Substitutions in a minibinder against a Shinella phage tail assembly protein

A phenylalanine projects from a helix of the target, a phage tail assembly protein from Shinella, and a 94-residue helical minibinder is modelled around it. All structures and outcomes described here are computational predictions, untested by experiment.

Target sequence: MATETIAFSRKVEYGDQTFTAITLREMEAGDYFDAAALVRENASRAELEAQVAAICADVPFALIRKLRPADIVKVSRWYDRQWEGEKSEGDGDDVEDPSTAGAAGQPS

Starting binder sequence: SELTPSELRRELRRRMRRLLEALEEIDKQKDLSADEVYSKVAREVRRSGLSRLVRAIRRAARENGDEDLARLLRRQLERFMDAFRRIIERHARQ

Predicted starting complex, target first:
Amino acid sequence: MATETIAFSRKVEYGDQTFTAITLREMEAGDYFDAAALVRENASRAELEAQVAAICADVPFALIRKLRPADIVKVSRWYDRQWEGEKSEGDGDDVEDPSTAGAAGQPS
Amino acid sequence: SELTPSELRRELRRRMRRLLEALEEIDKQKDLSADEVYSKVAREVRRSGLSRLVRAIRRAARENGDEDLARLLRRQLERFMDAFRRIIERHARQ
Repeated sequence: MATETIAFSRKVEYGDQTFTAITLREMEAGDYFDAAALVRENASRAELEAQVAAICADVPFALIRKLRPADIVKVSRWYDRQWEGEKSEGDGDDVEDPSTAGAAGQPS
Repeated sequence: SELTPSELRRELRRRMRRLLEALEEIDKQKDLSADEVYSKVAREVRRSGLSRLVRAIRRAARENGDEDLARLLRRQLERFMDAFRRIIERHARQ
């Protein structure tokens, strides 16, 4: 699973901890569902991005909200990449052999 | 609440179907700003209760070694991602 490390332009203090970077795992839809359940009603796009990032980095939401603008931009770019490019990668899945797909797809 | 694996599958399919239908209705509202789309989708996701259901399914799949349930979950989540990605792309181009 791909990860991305964002190094902060300057350290960030949160409680008794000091953070110099976060490591973000690849977002899954479940992470978005969790973020949507956690943010306030009518949260902005930026608030949702921050909540998804907090979940994917396993850090407090409030830490992400303390980042400098230059570092928030990096988080926003990471977030945008989570939604890109997946369509073209799916085109290769036609190589899936029909003989094996039927055996693997049984529910229950 | 604890559901059986069969009930988890049924609820997952039912709630995902309803969520995807709600996304289609949001997509039809041609004058929404990008921020309004994000807010409306997040509201429908919260209303769906999928956050709790997904966690329950992951737990059940892990505890029982149920690879079929895990695969069903992954496919349903991909349906959501594909649908939302299309809406985001459409409204970003406006």

The phenylalanine is target F33, initially surrounded by binder M16, V45, L50, S51, V54, L77 and F80. Nearby, the binder's fourth helix lies against target Y32 and W83, and its third helix faces the acidic target residues E28 and D34. Each variant is made from, and compared with, the best design so far, called the reference. All substitutions are in the binder.

Variant 1 changes R to H at position 46, in helix 2, and R to I at position 58, in helix 3. R46 hydrogen-bonds to the backbone of target A36, A37 and V39, while R58 forms a salt bridge with target E28. The calculation strongly disfavors the pair and finds no reliable binding arrangement. Histidine probably lacks the necessary reach, and isoleucine cannot pair with a charge, but either loss could be responsible.

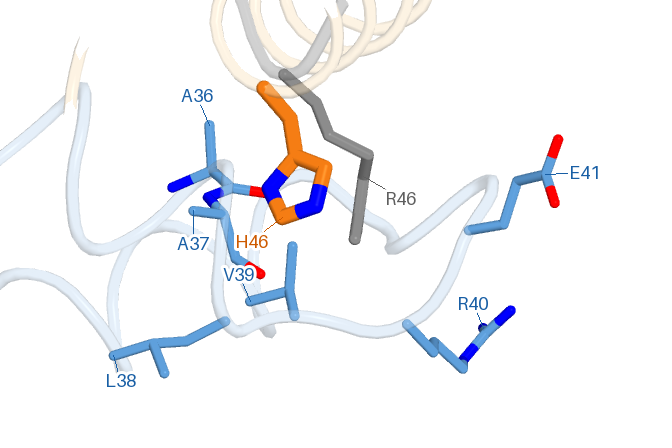
R to H at position 46, overlaid on the reference pose near target A36, A37 and V39, with the old side chain gray, the new one orange and target residues blue. Each close-up shows one of several predicted models, with close polar atoms joined by dashes; the text follows the consensus of the predictions, so the two can differ.

Variant 2 alters helix 4, with L to Q at position 77 and M to E at position 81. L77 rests against target A29 and F33, and M81 against target A29 and W83. This variant is favored and becomes the reference. The binder shifts, and both new residues retain contact with target A29 while adding hydrogen bonds to the target backbone, Q77 at G30 and E81 at A29. Exposed backbone here plausibly suits polar partners, although neither substitution can be credited alone.

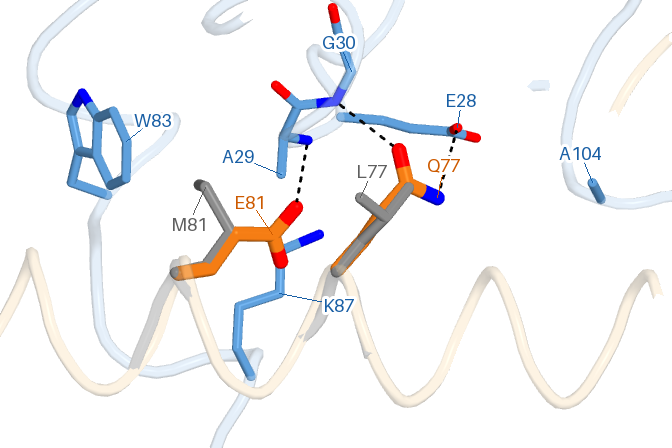
L to Q at position 77 and M to E at position 81 near target A29, G30 and W83, with the previous binder overlaid on the new pose.

Variant 3 combines L to A at position 73 with F to L at position 80, also in helix 4. L73 has no persistent target contact, whereas F80 lies against target A29, Y32 and F33. The combination is strongly disfavored, and the binder cannot be placed with confidence. Leucine may fill the space beside the target's aromatic rings poorly, and alanine may weaken the binder's internal packing.

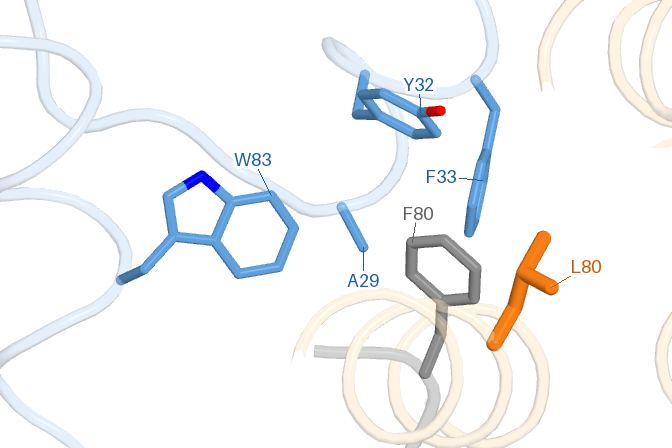
F to L at position 80, with target A29, Y32, F33 and W83.

Variant 4 carries L to Q at position 73 and D to F at position 82. Of these helix 4 residues, only D82 reaches the target, grazing its K87. The calculation disfavors this variant by a wide margin. Neither new residue makes lasting contact, but the binder moves, separating its M16 from target F33 and breaking the bond between its Q77 and target G30. Both variants that replace L73 fare badly, which suggests, without proving, that this leucine supports the binder's fold.

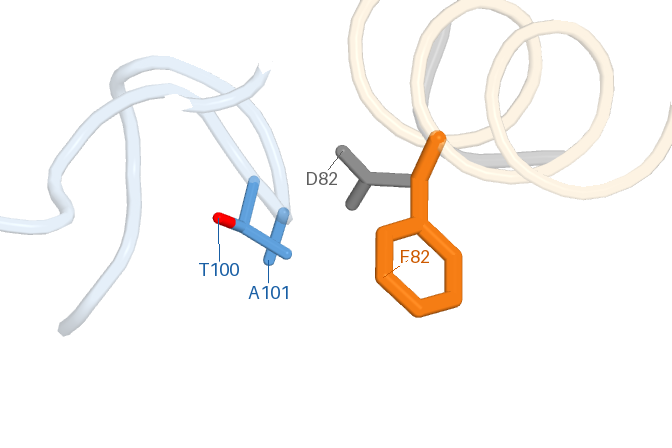
D to F at position 82 near target T100 and A101, with the reference overlaid on the new pose.

Variant 5 introduces A to E at position 42, in helix 2, and S to R at position 51, in helix 3. A42 lightly brushes target Y32, A36 and L48; S51 sits against target F33 and hydrogen-bonds to target D34. The result is strongly disfavored, with no dependable model of the complex. Arginine may be too large for the serine's place, and glutamate would bring a charge to a largely nonpolar patch.

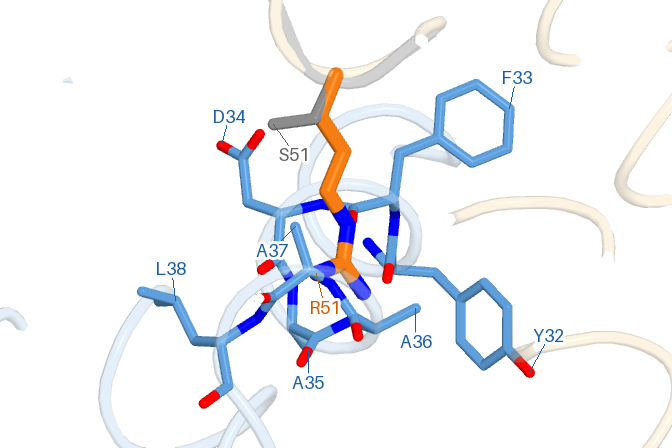
S to R at position 51, overlaid on the reference pose near target F33, D34 and A37.

Variant 6 changes A to F at position 42 and D to R at position 82. Both original residues make only glancing contact, A42 with target Y32, A36 and L48, and D82 with target K87. The calculation favors the variant, and both substitutions are carried forward. F42 nestles against target A36, V39, E41 and L48, while R82 has no regular partner. In the shifted pose, binder Y38 gains hydrogen bonds to the backbone of target A43 and S44, and binder V45 leaves target A36. The ring probably fills space that alanine left empty, though the charge reversal at position 82 may also contribute.

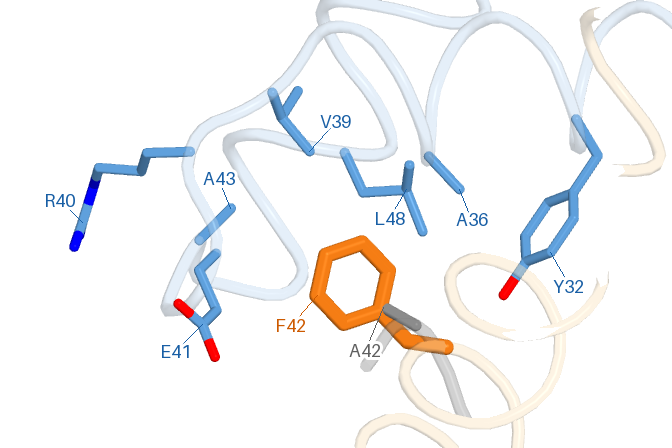
A to F at position 42, with target A36, V39, E41 and L48.

Variant 7 pairs V to A at position 54, in helix 3, with R to K at position 85, in helix 4. V54 contacts target F33; R85 hydrogen-bonds to the backbone of target W83 and lies along target W83, E84 and G85. Together the substitutions are strongly disfavored. A54 only skims target G30 and F33, and K85 disengages. The binder moves, gaining contacts with target N42 and A43 but losing its Y38 hydrogen bonds and the contact of its L19 with target F33. Reduced cover for that ring and loss of arginine's broad hydrogen-bonding group are both plausible causes.

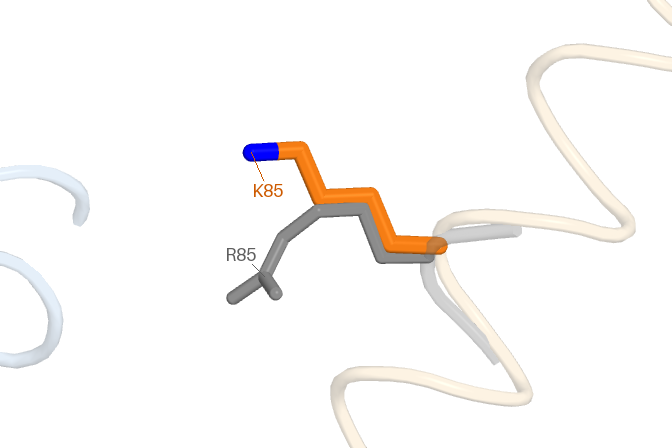
R to K at position 85, with the reference overlaid on the new pose and no target residue near enough to draw.

Variant 8 has R to E at position 9, in helix 1, and Y to K at position 38, in helix 2. R9 has no consistent target partner, while Y38 bonds to the backbone of target A43 and S44 and leans on target S44, R45 and L48. The calculation disfavors the change. K38 still touches target R45 and forms a salt bridge with target D80, but lacks the tyrosine's backbone bonds. As the pose shifts, binder R58 trades target E28 for D34, and binder F80 leaves target W83. The new charge pairs apparently do not compensate for the lost fit.

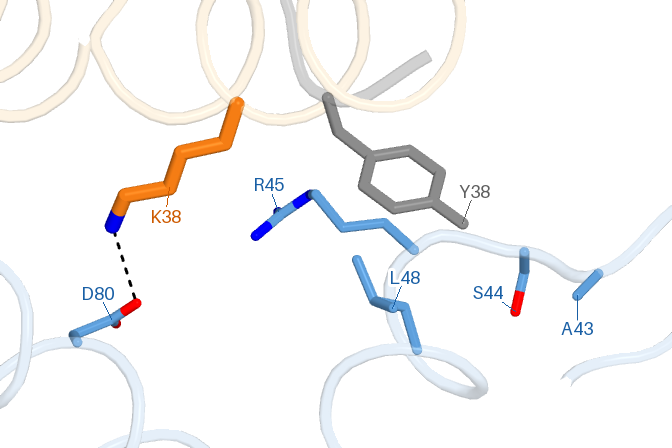
Y to K at position 38, with target A43, S44, R45, L48 and D80.

Variant 9 combines R to L at position 46 with E to L at position 78, in helix 4. In the current reference, R46 bonds to the backbone of target A36 and V39 and touches target A36 and E41; E78 makes no sustained contact. This variant is heavily disfavored and its placement is uncertain. A likely reason is that leucine's side chain cannot donate hydrogen bonds to backbone carbonyls.

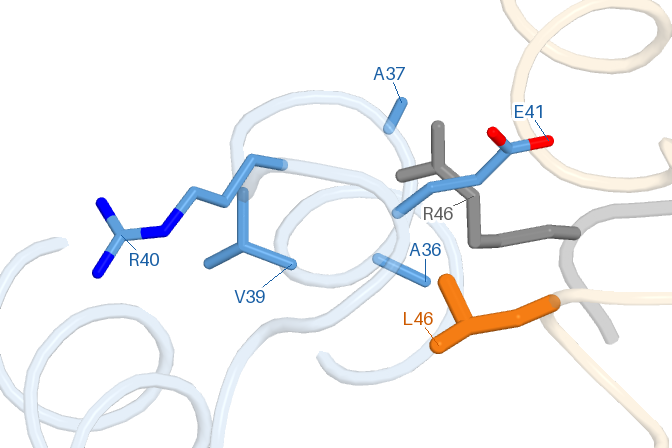
R to L at position 46, with target A36, V39 and E41.

Variant 10 introduces V to F at position 45, in helix 2, and S to R at position 51. V45 adjoins target Y32 and F33, and S51 contacts target F33 and D34. The calculation strongly disfavors the pair, yielding no convincing complex. Both substitutions add bulk beside target F33, so crowding is a reasonable inference.

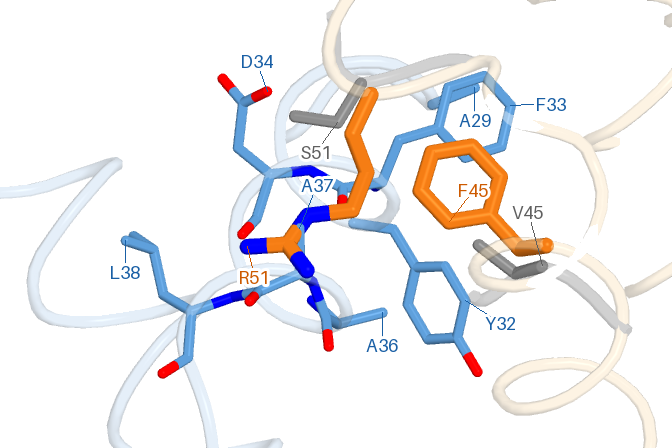
V to F at position 45 and S to R at position 51, overlaid on the reference pose near target Y32, F33 and D34.

Variant 11 changes S to R at position 6, in helix 1, and E to N at position 78. Neither original residue steadily engages the target. The variant is neither favored nor disfavored, so the reference is retained. R6 remains unengaged and N78 just reaches target E89 and D91, consistent with both positions being peripheral. This tolerance at position 78 points toward the loss of R46 as the problem in variant 9.

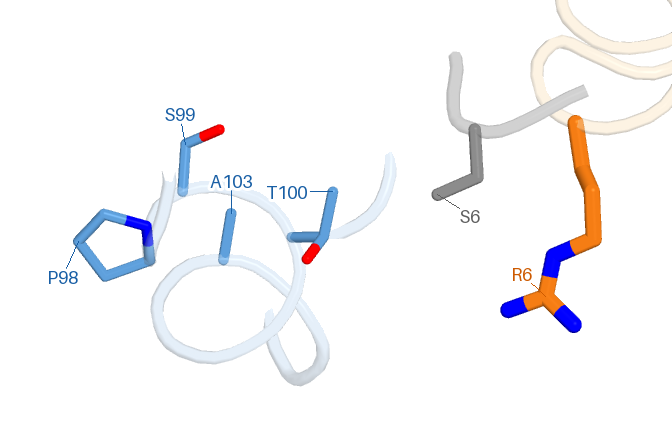
S to R at position 6, with target P98, S99, T100 and A103.

Variant 12 carries R to I at position 58 and R to M at position 75, in helix 4. R58 pairs with target E28, and R75 has no stable target contact. It is strongly disfavored, and no trustworthy pose emerges. As in variant 1, the missing salt bridge is a likely cause, although neither variant isolates it.

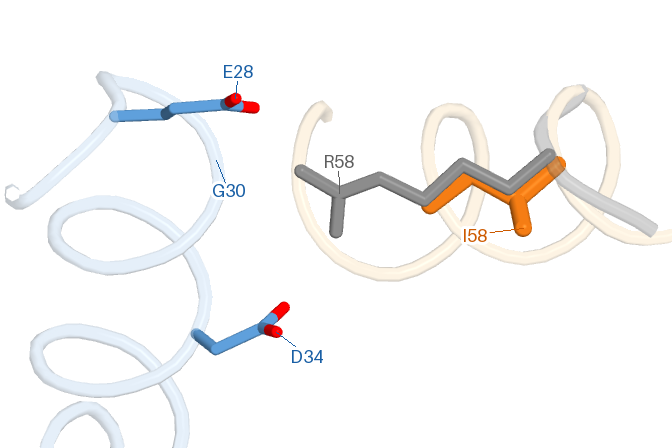
R to I at position 58, overlaid on the reference pose near target E28, G30 and D34.

Variant 13 has L to T at position 50, in helix 3, and Q to M at position 77. L50 borders target F33, while Q77 touches target A29 and bonds to the backbone of target G30. By a large margin, the calculation disfavors this combination and leaves the binding mode unresolved. Threonine offers less nonpolar surface, and methionine cannot reproduce glutamine's hydrogen bonding; either may matter.

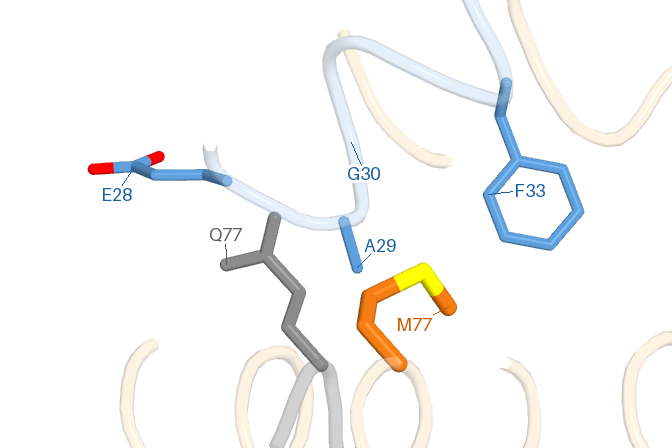
Q to M at position 77, with target E28, A29, G30 and F33.

Variant 14 pairs R to L at position 46 with R to E at position 75. R46 holds the backbone of target A36 and V39, whereas R75 lacks a regular partner. The variant is strongly disfavored, again without a reliable pose. The same result with a different companion substitution strengthens the case for R46, though added negative charge may also be unwelcome near an acidic site.

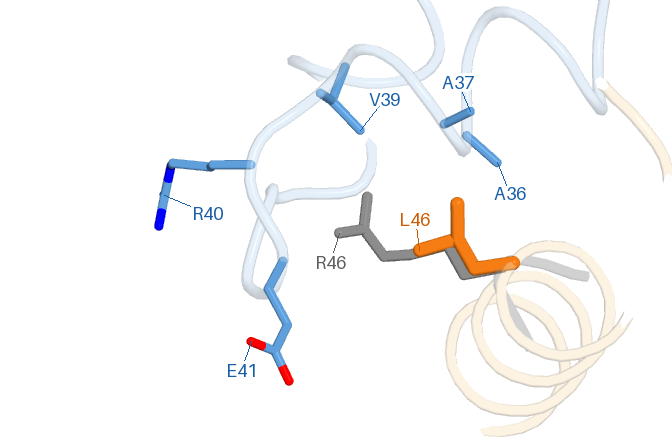
R to L at position 46, overlaid on the reference pose near target A36, V39 and E41.

Variant 15 introduces R to K at position 46 and S to T at position 51. R46 bonds to the backbone of target A36 and V39, and S51 to target D34 beside F33. Although chemically conservative, the pair is strongly disfavored and gives no well-defined complex. Lysine may be unable to span neighboring carbonyls as arginine does, or threonine's extra methyl group may crowd target F33.

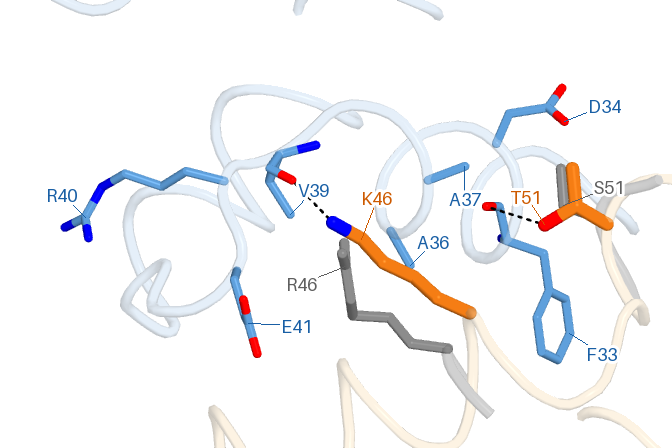
R to K at position 46 and S to T at position 51, with target F33, D34, A36 and V39.

Variant 16 changes R to E at position 9 and Q to N at position 94, the binder's C terminus. Neither residue has a lasting target contact. The calculation is essentially indifferent, and the reference stands. The new residues are likewise unengaged, and the tolerance of E9 here suggests that replacing Y38 caused the decline in variant 8.

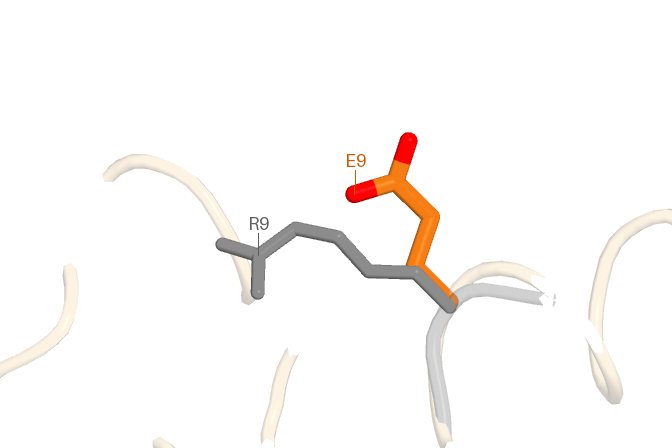
R to E at position 9, with the reference overlaid on the new pose and no target residue near enough to draw.

Variant 17 substitutes R to M at position 55, in helix 3, and R to M at position 85. R55 forms a salt bridge with target D34, and R85 bonds to the backbone of target W83 while lying along the following loop. The calculation strongly disfavors the variant and cannot position it reliably. Methionine keeps a long side chain but lacks arginine's charge and hydrogen-bond donors, which probably matter at one or both sites.

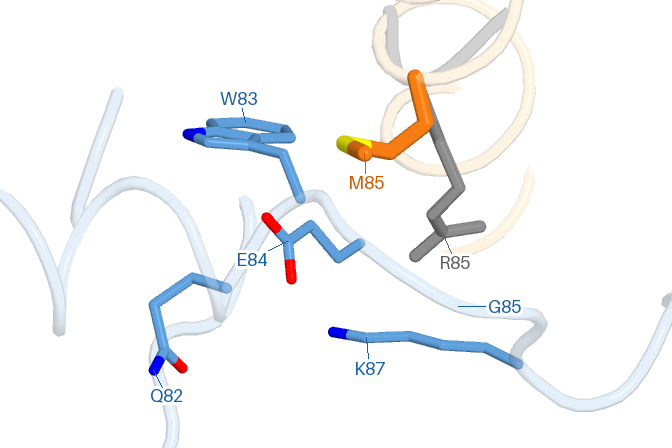
R to M at position 85, overlaid on the reference pose near target W83, E84 and G85.

Variant 18 combines R to F at position 17, in helix 1, with E to K at position 81. R17 has no persistent target contact; E81 touches target A29 and bonds to its backbone. Neither variant nor reference is clearly favored, and the substitutions are not kept. F17 stays unengaged, while K81 remains against target A29 and bonds to the backbone of target M27 and Q82. Hydrogen bonds from binder Y38 to target A43 and from binder R85 to target W83 are lost. Position 81 appears to accept either charge, perhaps because alternative backbone partners lie within reach.

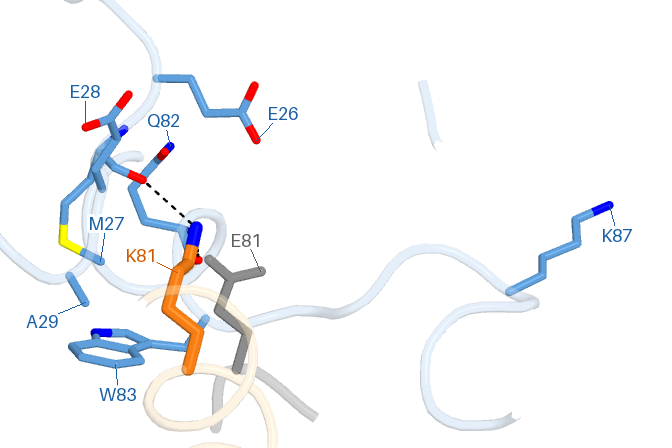
E to K at position 81, with target M27, A29, Q82 and W83.

The best design overall is variant 6, which carries A to F at position 42, L to Q at position 77, M to E at position 81 and D to R at position 82. It is strongly favored over the starting binder, and its interface is predicted with confidence.

Final binder sequence: SELTPSELRRELRRRMRRLLEALEEIDKQKDLSADEVYSKVFREVRRSGLSRLVRAIRRAARENGDEDLARLLRRQQERFERAFRRIIERHARQ

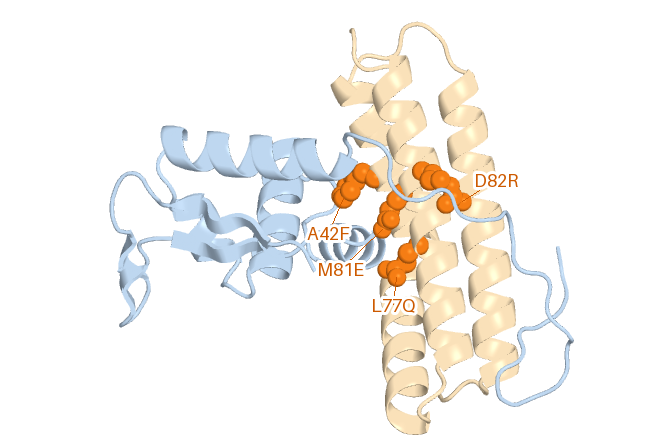
The final complex, with the target pale blue, the binder pale orange and side chains that differ from the start as orange spheres.

The predictions favor a close, mostly nonpolar enclosure for target F33, formed by binder M16, L19, V45, L50, V54 and F80, with a small serine at position 51 bonding to target D34. Binder F80, F84 and I88 extend this surface over target Y32 and W83, and aromatic residues at binder positions 38 and 42 cover the patch around target L48. Around this core, the favored design uses arginines at positions 55, 58 and 74 to meet target D34 and E28, and its Y38, R46, Q77, E81 and R85 to hydrogen-bond to the target backbone, with lysine an acceptable alternative at position 81.

Because substitutions come in pairs, individual assignments remain inferences. The predictions nonetheless argue against enlarging or shrinking the side chains around target F33, replacing binder Y38 or L73, or exchanging the binder's interface arginines, above all R46, even for lysine.